Student: What is the target?

Tutor: A putative nucleotidyltransferase from Ignavibacterium album, possibly just one domain of it. The site combines a helical face, an acidic patch and a neighbouring hydrophobic surface. The structures and outcomes here are all model predictions, so experiments might show something different.

Student: The target sequence is MITNETLNIIIKEVELLSREIFRDNLEKVILFGSYARGDFDSESDIDVAVLLNLEEAALNNYFDEISQVSTDLSLKYGIMISILLVSNKTFYTYKDVLPFYKNFIKEGKVYYGRS

The starting binder, a nanobody numbered sequentially along its chain, is QVQLVESGGGSVQAGGSLRLSCAASGSTFGIKLTGWYRQAPGKQRELVAAISSNGPTSYADFVKGRFTISRDNAKNTVYLQMNSLKPEDTAVYYCKAKKFTVEGGPRWLSYWGQGTQVTVSS

In silico complex, binder last:
């Protein structure tokens, strides 16, 4: 199990790498899932969402880079780190409709935000 | 949903090689990340190697240069080639897959295999 200090370091690394990849398109970095809820165990993954000012279709252009970040950080810290790319427009379209987005609003912890 | 079955474990002398397989069946579309973990008695499970569905790989420092993770998409199978095995590599090896799904909203699902024993004698 990782400490809160290590968790914060991991999410900061995701933020810094995301700022390098996405530049002005990076809107937010949000911790979600069991680590955000506080019900994680020794086999839980770290789930991080990266909200972007990009259209949903454009997200495919970044999957290779994000996949490499995910695998590298996972091995560096010995825990699977899953990175979810989210179109900001798509998120706000569905935030009151789909259960994942509703729960995401309730439990997500914002670690980086532009405004 | 997704079932993962490990195979290829066994006993080998130090310096030897084994190839582990992790075969995925069921609703395998959307698996984006697969990793091999190992757990020695009395120790925590530790991540050994990972591969993304689009190719990128990474390895723990303690296995770099000795282990290779690879994927055969036609067989829905991920492999761990373990060379130059040492007694400290003795453990149960598990595969874990992360599946991205949009059913009920976008999210990650995790699946574990049952594990396969690897024993390396000196």
């Amino acid at each position: 199990m990782i400490t809160n200090e290590t968790l914060n370091i991991i999410i900061k690394e995701v933020e810094l790498l995301s700022r390098e990849i996405f530049r002005d398109n990076l809107e937010k970095v949000i911790l979600f899932g069991s680590y955000a809820r506080g019900d994680f165990d020794s086999e839980s993954d770290i789930d991080v969402a990266v909200l972007l000012n990009l259209e949903e279709a454009a997200l495919n252009n970044y999957f290779d880079e994000i996949s490499q970040v995910s695998t590298d950080l996972s091995l560096k810290y010995g825990i699977m780190i899953s990175i979810l790319l989210v179109s900001n427009k798509t998120f706000y379209t569905y935030k009151d409709v789909l259960p994942f987005y509703k729960n995401f609003i309730k439990e997500g912890k914002v670690y980086y935000g532009r405004s | 949903q997704v079932q993962l079955v490990e195979s290829g474990g066994g006993s080998v002398q130090a310096g030897g090689s084994l190839r582990l397989s992790c075969a995925a069946s069921g609703s395998t579309f959307g698996i984006k990340l697969t990793g091999w973990y190992r757990q020695a008695p009395g120790k925590q499970r530790e991540l050994v190697a990972a591969i993304s569905s689009n190719g990128p790989t990474s390895y723990a420092d303690f296995v770099k240069g000795r282990f290779t993770i690879s994927r055969d998409n036609a067989k829905n199978t991920v492999y761990l080639q373990m060379n130059s095995l040492k007694p400290e590599d003795t453990a149960v090896y598990y595969c874990k897959a992360k599946k991205f799904t949009v059913e009920g909203g976008p999210r990650w699902l995790s699946y574990w295999g049952q594990g396969t024993q690897v024993t390396v004698s000196s």

How do they meet?

Tutor: The binder's CDR2 lies along the target helix from Asp64 to Leu75. CDR3 brings lysines to the target's Asp45 and Asp47, and nonpolar side chains to its Phe32, Leu84 and Phe100. Each step modifies the parent, meaning the best design so far.

Student: What does Gly35Met + Trp108Arg do to predicted binding?

Tutor: It becomes far weaker, with no reliable pose. In the parent, Gly35 in CDR1 grazes the target's Met80, and Trp108 in CDR3 rests on its Phe32 and Ser82. Crowding at the first position or swapping a ring for a charge at the second could be responsible.

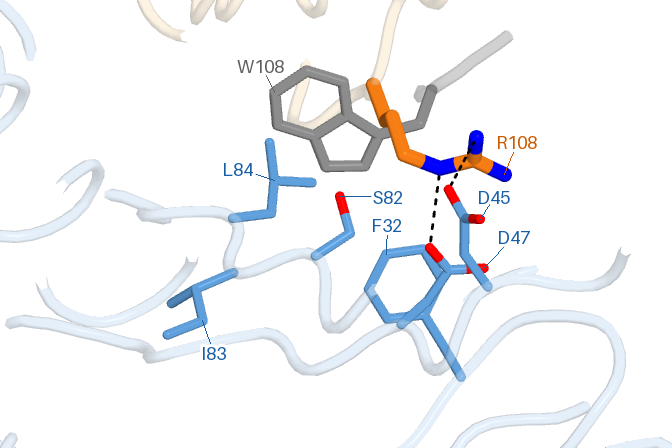
Trp108Arg near the target's Phe32, Ser82 and Leu84, with the old side chain gray, the new one orange and target residues blue. In every panel, a dashed line is a polar contact in that particular model; the text goes by what most predictions agree on, which may be fewer bonds.

Student: Is the Phe100Tyr variant predicted to bind less or more avidly than the parent?

Tutor: About equally. This CDR3 ring moves from the target's Leu84 to its Phe63 as the pose shifts. The binder's Trp108 gains a hydrogen bond to the target's Ile83 backbone, but framework Leu47 leaves the target's Ser74 and Leu75. Gains and losses seem to cancel.

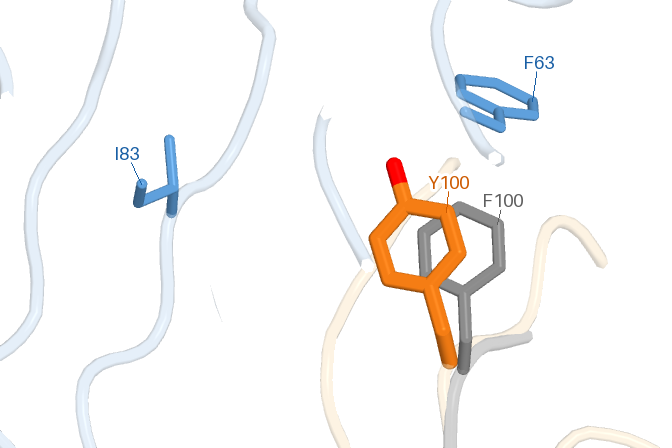
Phe100Tyr with the target's Phe63 and Ile83, the old binder overlaid on the new pose.

Student: Would you expect Tyr59Trp to loosen the binder's hold?

Tutor: Yes, in the model it loosens. Tyr59 in CDR2 only brushes the target's Leu75, and tryptophan finds no lasting contact. The binder's Asn54 and Pro56 lose the target's Ser67, and Ser58 loses its Thr71, so the larger ring may unsettle the loop.

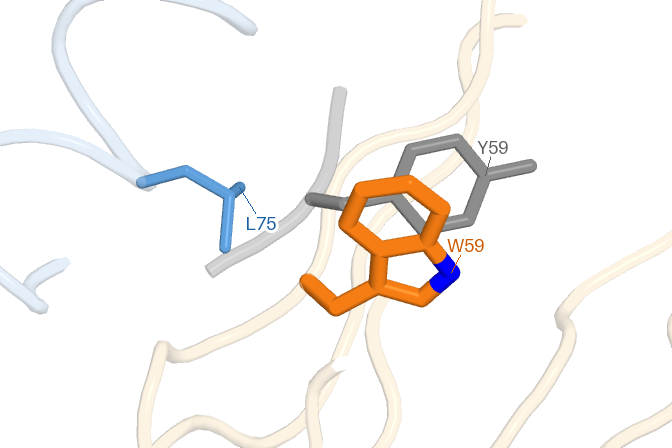
Tyr59Trp beside the target's Leu75.

Student: How does Pro106Met affect the computed favourability of binding?

Tutor: It goes up, giving a new parent. Proline in CDR3 touches only the target's Phe100. Methionine also reaches its Phe32, Leu84 and Phe104, and forms a backbone hydrogen bond with that Phe100. A flexible nonpolar chain probably suits this hydrophobic surface, and unlike proline it has a backbone NH to donate.

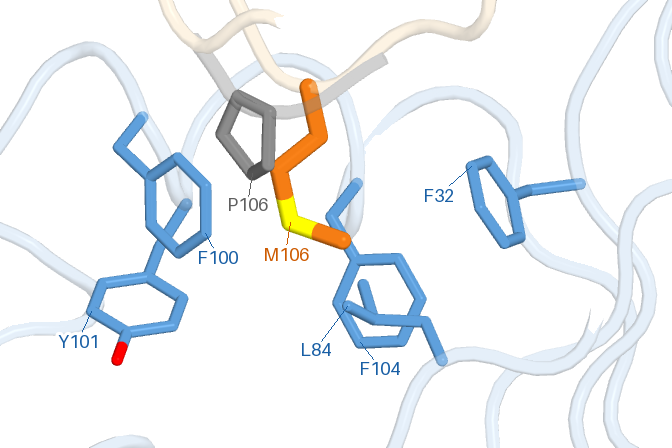
Pro106Met among the target's Phe32, Leu84, Phe100, Tyr101 and Phe104, the old binder overlaid on the new pose.

Student: Does Val102Met leave predicted affinity intact?

Tutor: Yes, essentially intact. Either side chain at this CDR3 position lies against the target's Phe100, so the extra length finds no new partner. The binder's Met106 loses the target's Phe32, at little apparent cost. Valine stays.

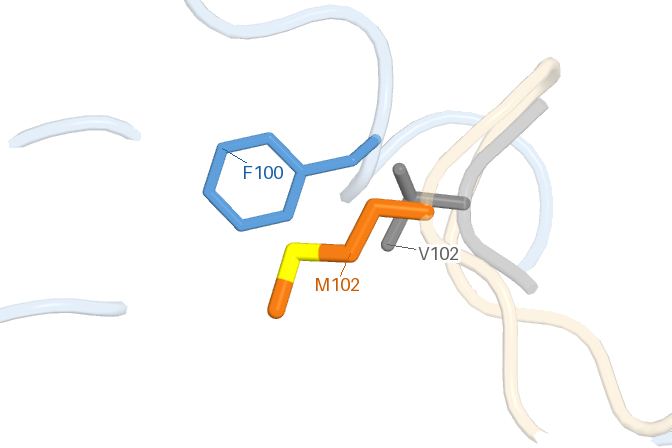
Val102Met beside the target's Phe100.

Student: So if I introduce Gly35Ser + Tyr59Phe, does predicted binding go down?

Tutor: No, it holds about steady, though the pose is different. The faint contacts of Gly35 with the target's Met80 and Tyr59 with its Leu75 disappear. These modest changes seem tolerable together, but neither is kept.

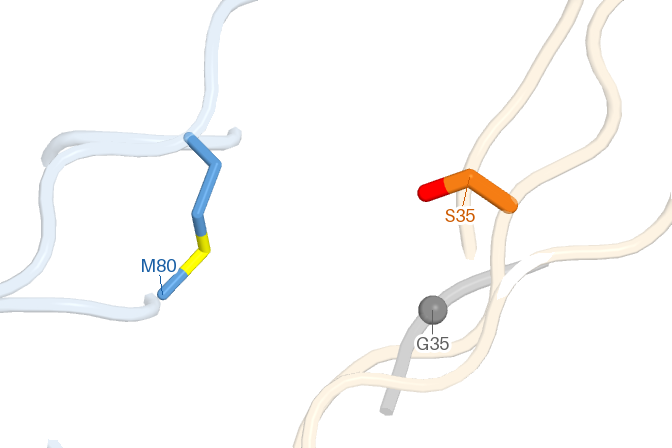
Gly35Ser near the target's Met80.

Student: What consequence does Pro56Val have?

Tutor: Hardly any for predicted binding, so proline stays. Both residues sit against the target's Ser67 and Gln68, suggesting that a small nonpolar side chain is enough at this point in CDR2.

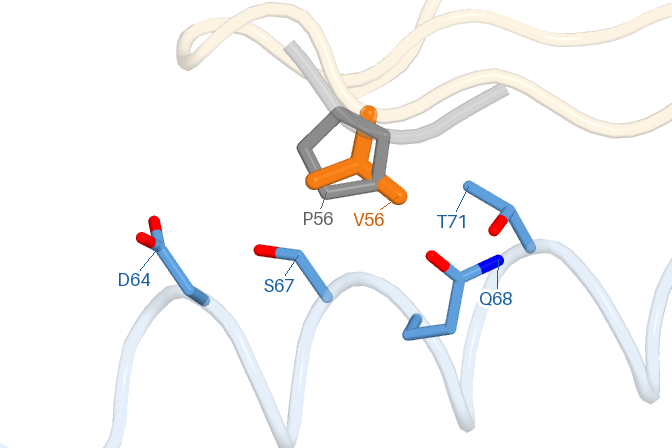
Pro56Val with the target's Asp64, Ser67, Gln68 and Thr71.

Student: Does the Ser58Asn variant bind less or more avidly in the model?

Tutor: Less avidly. Ser58 nestles against the target's Thr71 and Leu75 and hydrogen-bonds to its Asp72. Asparagine keeps that bond and Leu75 but loses Thr71, while the binder's Asn54 and Pro56 come away from the target's Ser67. The larger amide probably nudges CDR2 off the helix.

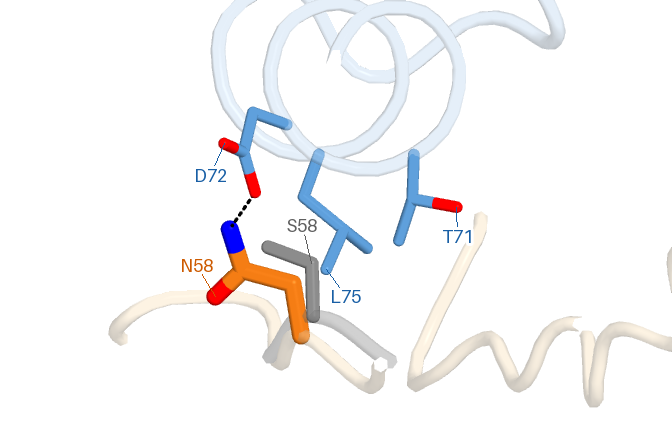
Ser58Asn with the target's Thr71, Asp72 and Leu75.

Student: Would you expect Tyr59Trp + Gly105Arg to loosen the hold?

Tutor: Yes, the predicted hold loosens. Trp59, like tyrosine, just skims the target's Leu75. Gly105 in CDR3 lightly touches the target's Pro99, Phe100 and Asn103; arginine forms a salt bridge with its Glu107 but approaches its positively charged Arg37. Repulsion may contribute, but Tyr59Trp is already unfavourable alone, so the arginine's own effect is unclear.

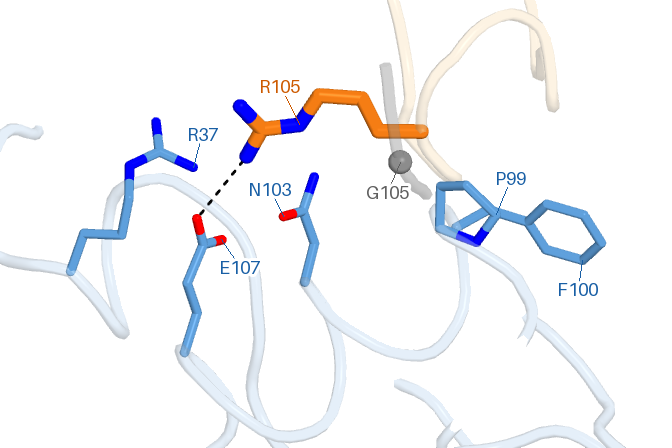
Gly105Arg with the target's Arg37, Pro99, Phe100, Asn103 and Glu107.

Student: How is the computed favourability of binding affected by Gly35Asp?

Tutor: It falls sharply, and the model cannot place the binder confidently. A carboxylate replacing glycine near the target's nonpolar Met80 would probably be cramped and poorly solvated. A shortage of room would also fit the earlier pairs containing serine and methionine here.

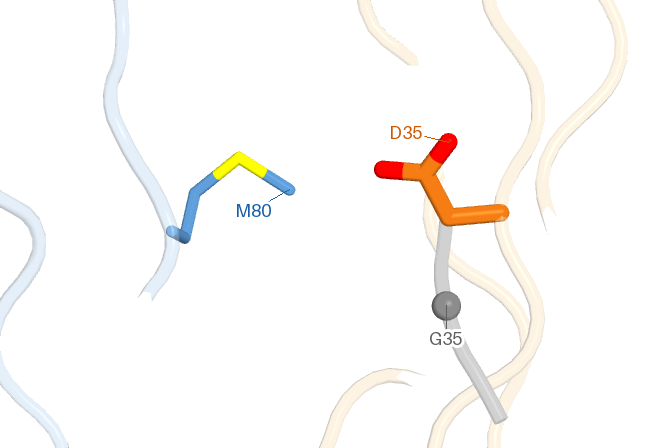
Gly35Asp near the target's Met80.

Student: Does Trp108Phe leave predicted affinity intact?

Tutor: It actually increases, and this becomes the parent. Both rings contact the target's Phe32, Asp47 and Ser82. Elsewhere, the binder's Asn54 gains a hydrogen bond to the target's Phe63 backbone, while Met106 loses the target's Phe32. The smaller ring may seat more easily, though the contacts do not clearly explain the gain.

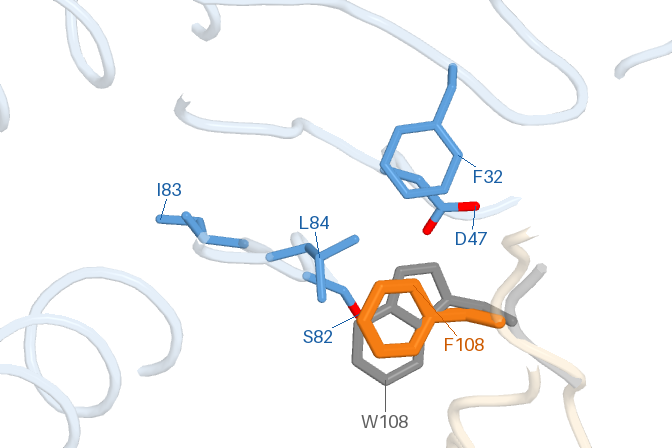
Trp108Phe with the target's Phe32, Asp47, Ser82, Ile83 and Leu84.

Student: If I introduce Ser52Tyr + Ser110Asn, does predicted binding go down?

Tutor: Yes, it drops. In CDR2, tyrosine turns a glancing contact with the target's Ser67 into real packing. But in CDR3, asparagine loses Ser110's hydrogen bond to the target's Asp45, and Asn54's new bond goes too. The lost bonds may outweigh the packing, though neither change can be blamed individually.

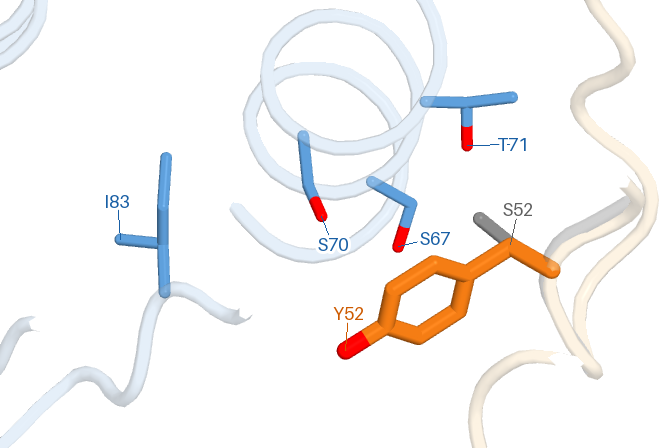
Ser52Tyr with the target's Ser67, Ser70, Thr71 and Ile83.

Student: What does Lys98Arg + Val102Leu do to predicted binding?

Tutor: It becomes stronger, and both changes carry forward. Arginine in CDR3 keeps lysine's salt bridges to the target's Asp45 and Asp47 and its packing on Met80. It also restores a hydrogen bond to the target's Ser82, present at the start but missing in the parent. Leucine, like valine, leans on the target's Phe100. Arginine's broad head can serve several partners, which may help, but the credit belongs to the pair.

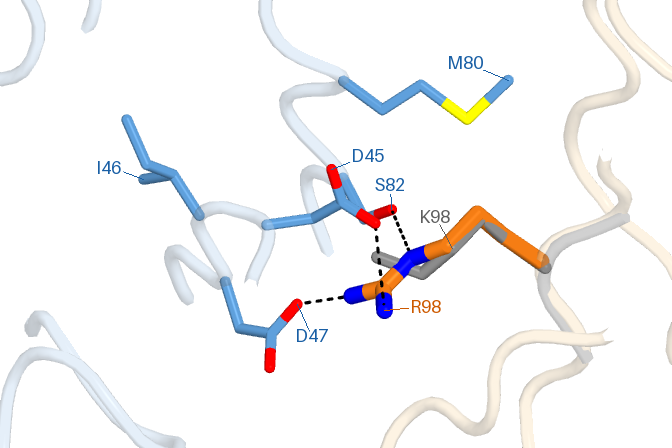
Lys98Arg with the target's Asp45, Ile46, Asp47, Met80 and Ser82.

Student: Is the Asn54Arg variant expected to bind less or more avidly?

Tutor: About equally, so asparagine stays. It hydrogen-bonds to the target's Asp64, Ser67 and Phe63 backbone. Arginine instead lies along Phe63 and Ser67 and forms a salt bridge with Asp64, while the binder's Ser52 picks up a bond to Ser67. That looks like an even trade.

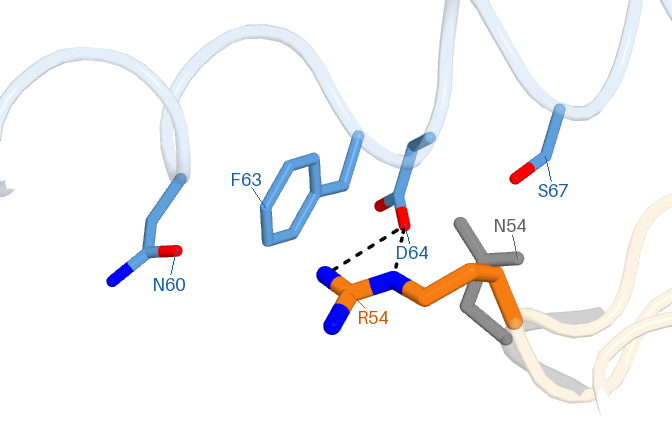
Asn54Arg with the target's Asn60, Phe63, Asp64 and Ser67.

Student: Would you expect Ser58Met to loosen the hold?

Tutor: Yes, greatly, and no dependable pose is predicted. Methionine cannot replace serine's hydrogen bond to the target's Asp72, and needs more space beside its Thr71 and Leu75. Since asparagine keeps the bond and still fares worse than serine, size probably matters too.

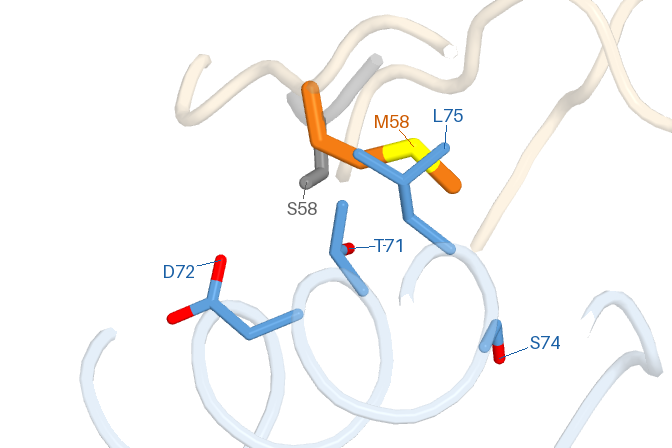
Ser58Met with the target's Thr71, Asp72, Ser74 and Leu75.

Student: How does Met106Phe affect the computed favourability of binding?

Tutor: It goes down. In this parent, Met106 touches the target's Leu84, Tyr101 and Phe104, and its backbone hydrogen-bonds to the target's Phe100 and Asn103. Phenylalanine packs on much the same surface but loses those bonds, and the binder's Phe108 loses the target's Leu84. The rigid ring may hold the loop out of position.

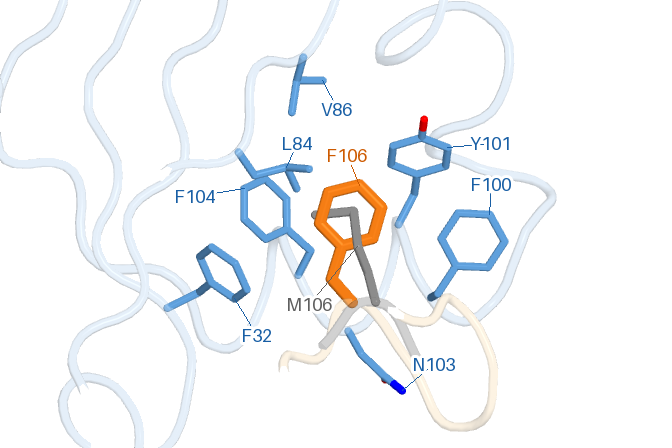
Met106Phe with the target's Phe32, Leu84, Phe100, Tyr101, Asn103 and Phe104.

Student: Does Ala50Glu + Thr57Glu leave predicted affinity intact?

Tutor: No, it plummets, leaving no trustworthy pose. In CDR2, Ala50 sits just within reach of the target's Thr71 and Leu75, and Thr57's backbone hydrogen-bonds to its Gln68. Crowding or repulsion from a helix already carrying Asp64 and Asp72 could explain this, and either glutamate might be responsible.

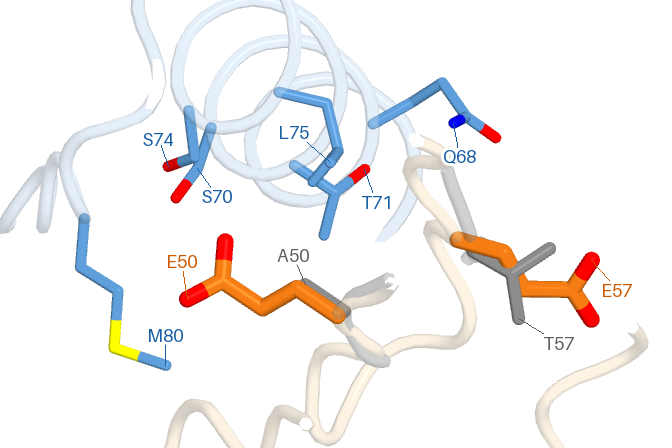
Ala50Glu + Thr57Glu with the target's Gln68, Ser70, Thr71, Ser74, Leu75 and Met80, the variant overlaid on the earlier pose.

Student: Which design is best overall?

Tutor: The one carrying Lys98Arg + Val102Leu + Pro106Met + Trp108Phe, all in CDR3. It has a confidently modelled interface and is predicted to bind far better than the start.

Its sequence is QVQLVESGGGSVQAGGSLRLSCAASGSTFGIKLTGWYRQAPGKQRELVAAISSNGPTSYADFVKGRFTISRDNAKNTVYLQMNSLKPEDTAVYYCKARKFTLEGGMRFLSYWGQGTQVTVSS

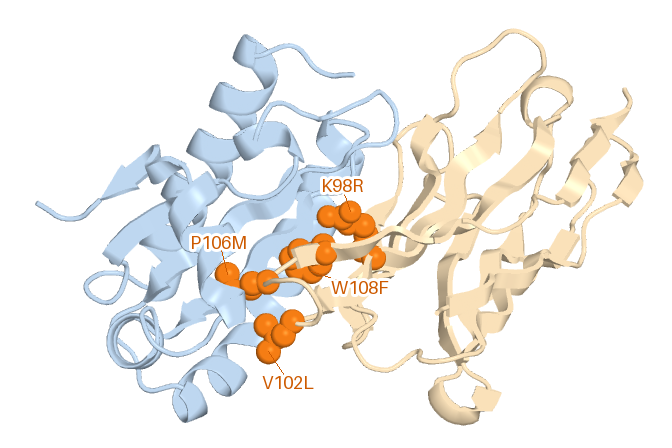
The whole final complex, with the target pale blue, the binder pale orange and side chains that differ from the start as orange spheres.

Student: So what does this target want from a binder?

Tutor: On the hydrophobic surface, the predictions favour flexible methionine at binder position 106, with its backbone free to hydrogen-bond, and phenylalanine over tryptophan at 108. Position 102 accepts several aliphatic side chains.

At the target's Glu43, Asp45 and Asp47, the favoured design presents positive charge through Arg45, Lys96 and Arg98, with a hydrogen bond from Ser110. Its Leu33 and Tyr37 cover the target's Met80.

Along the helix, the predictions favour small, hydrogen-bonding serine at binder position 58, with Leu47 packed nearby. Position 54 accepts asparagine or arginine, and 56 proline or valine. They argue against bulk at 58, tryptophan at 59, phenylalanine at 106, aspartate and probably other sizeable residues at 35, and paired glutamates at 50 and 57.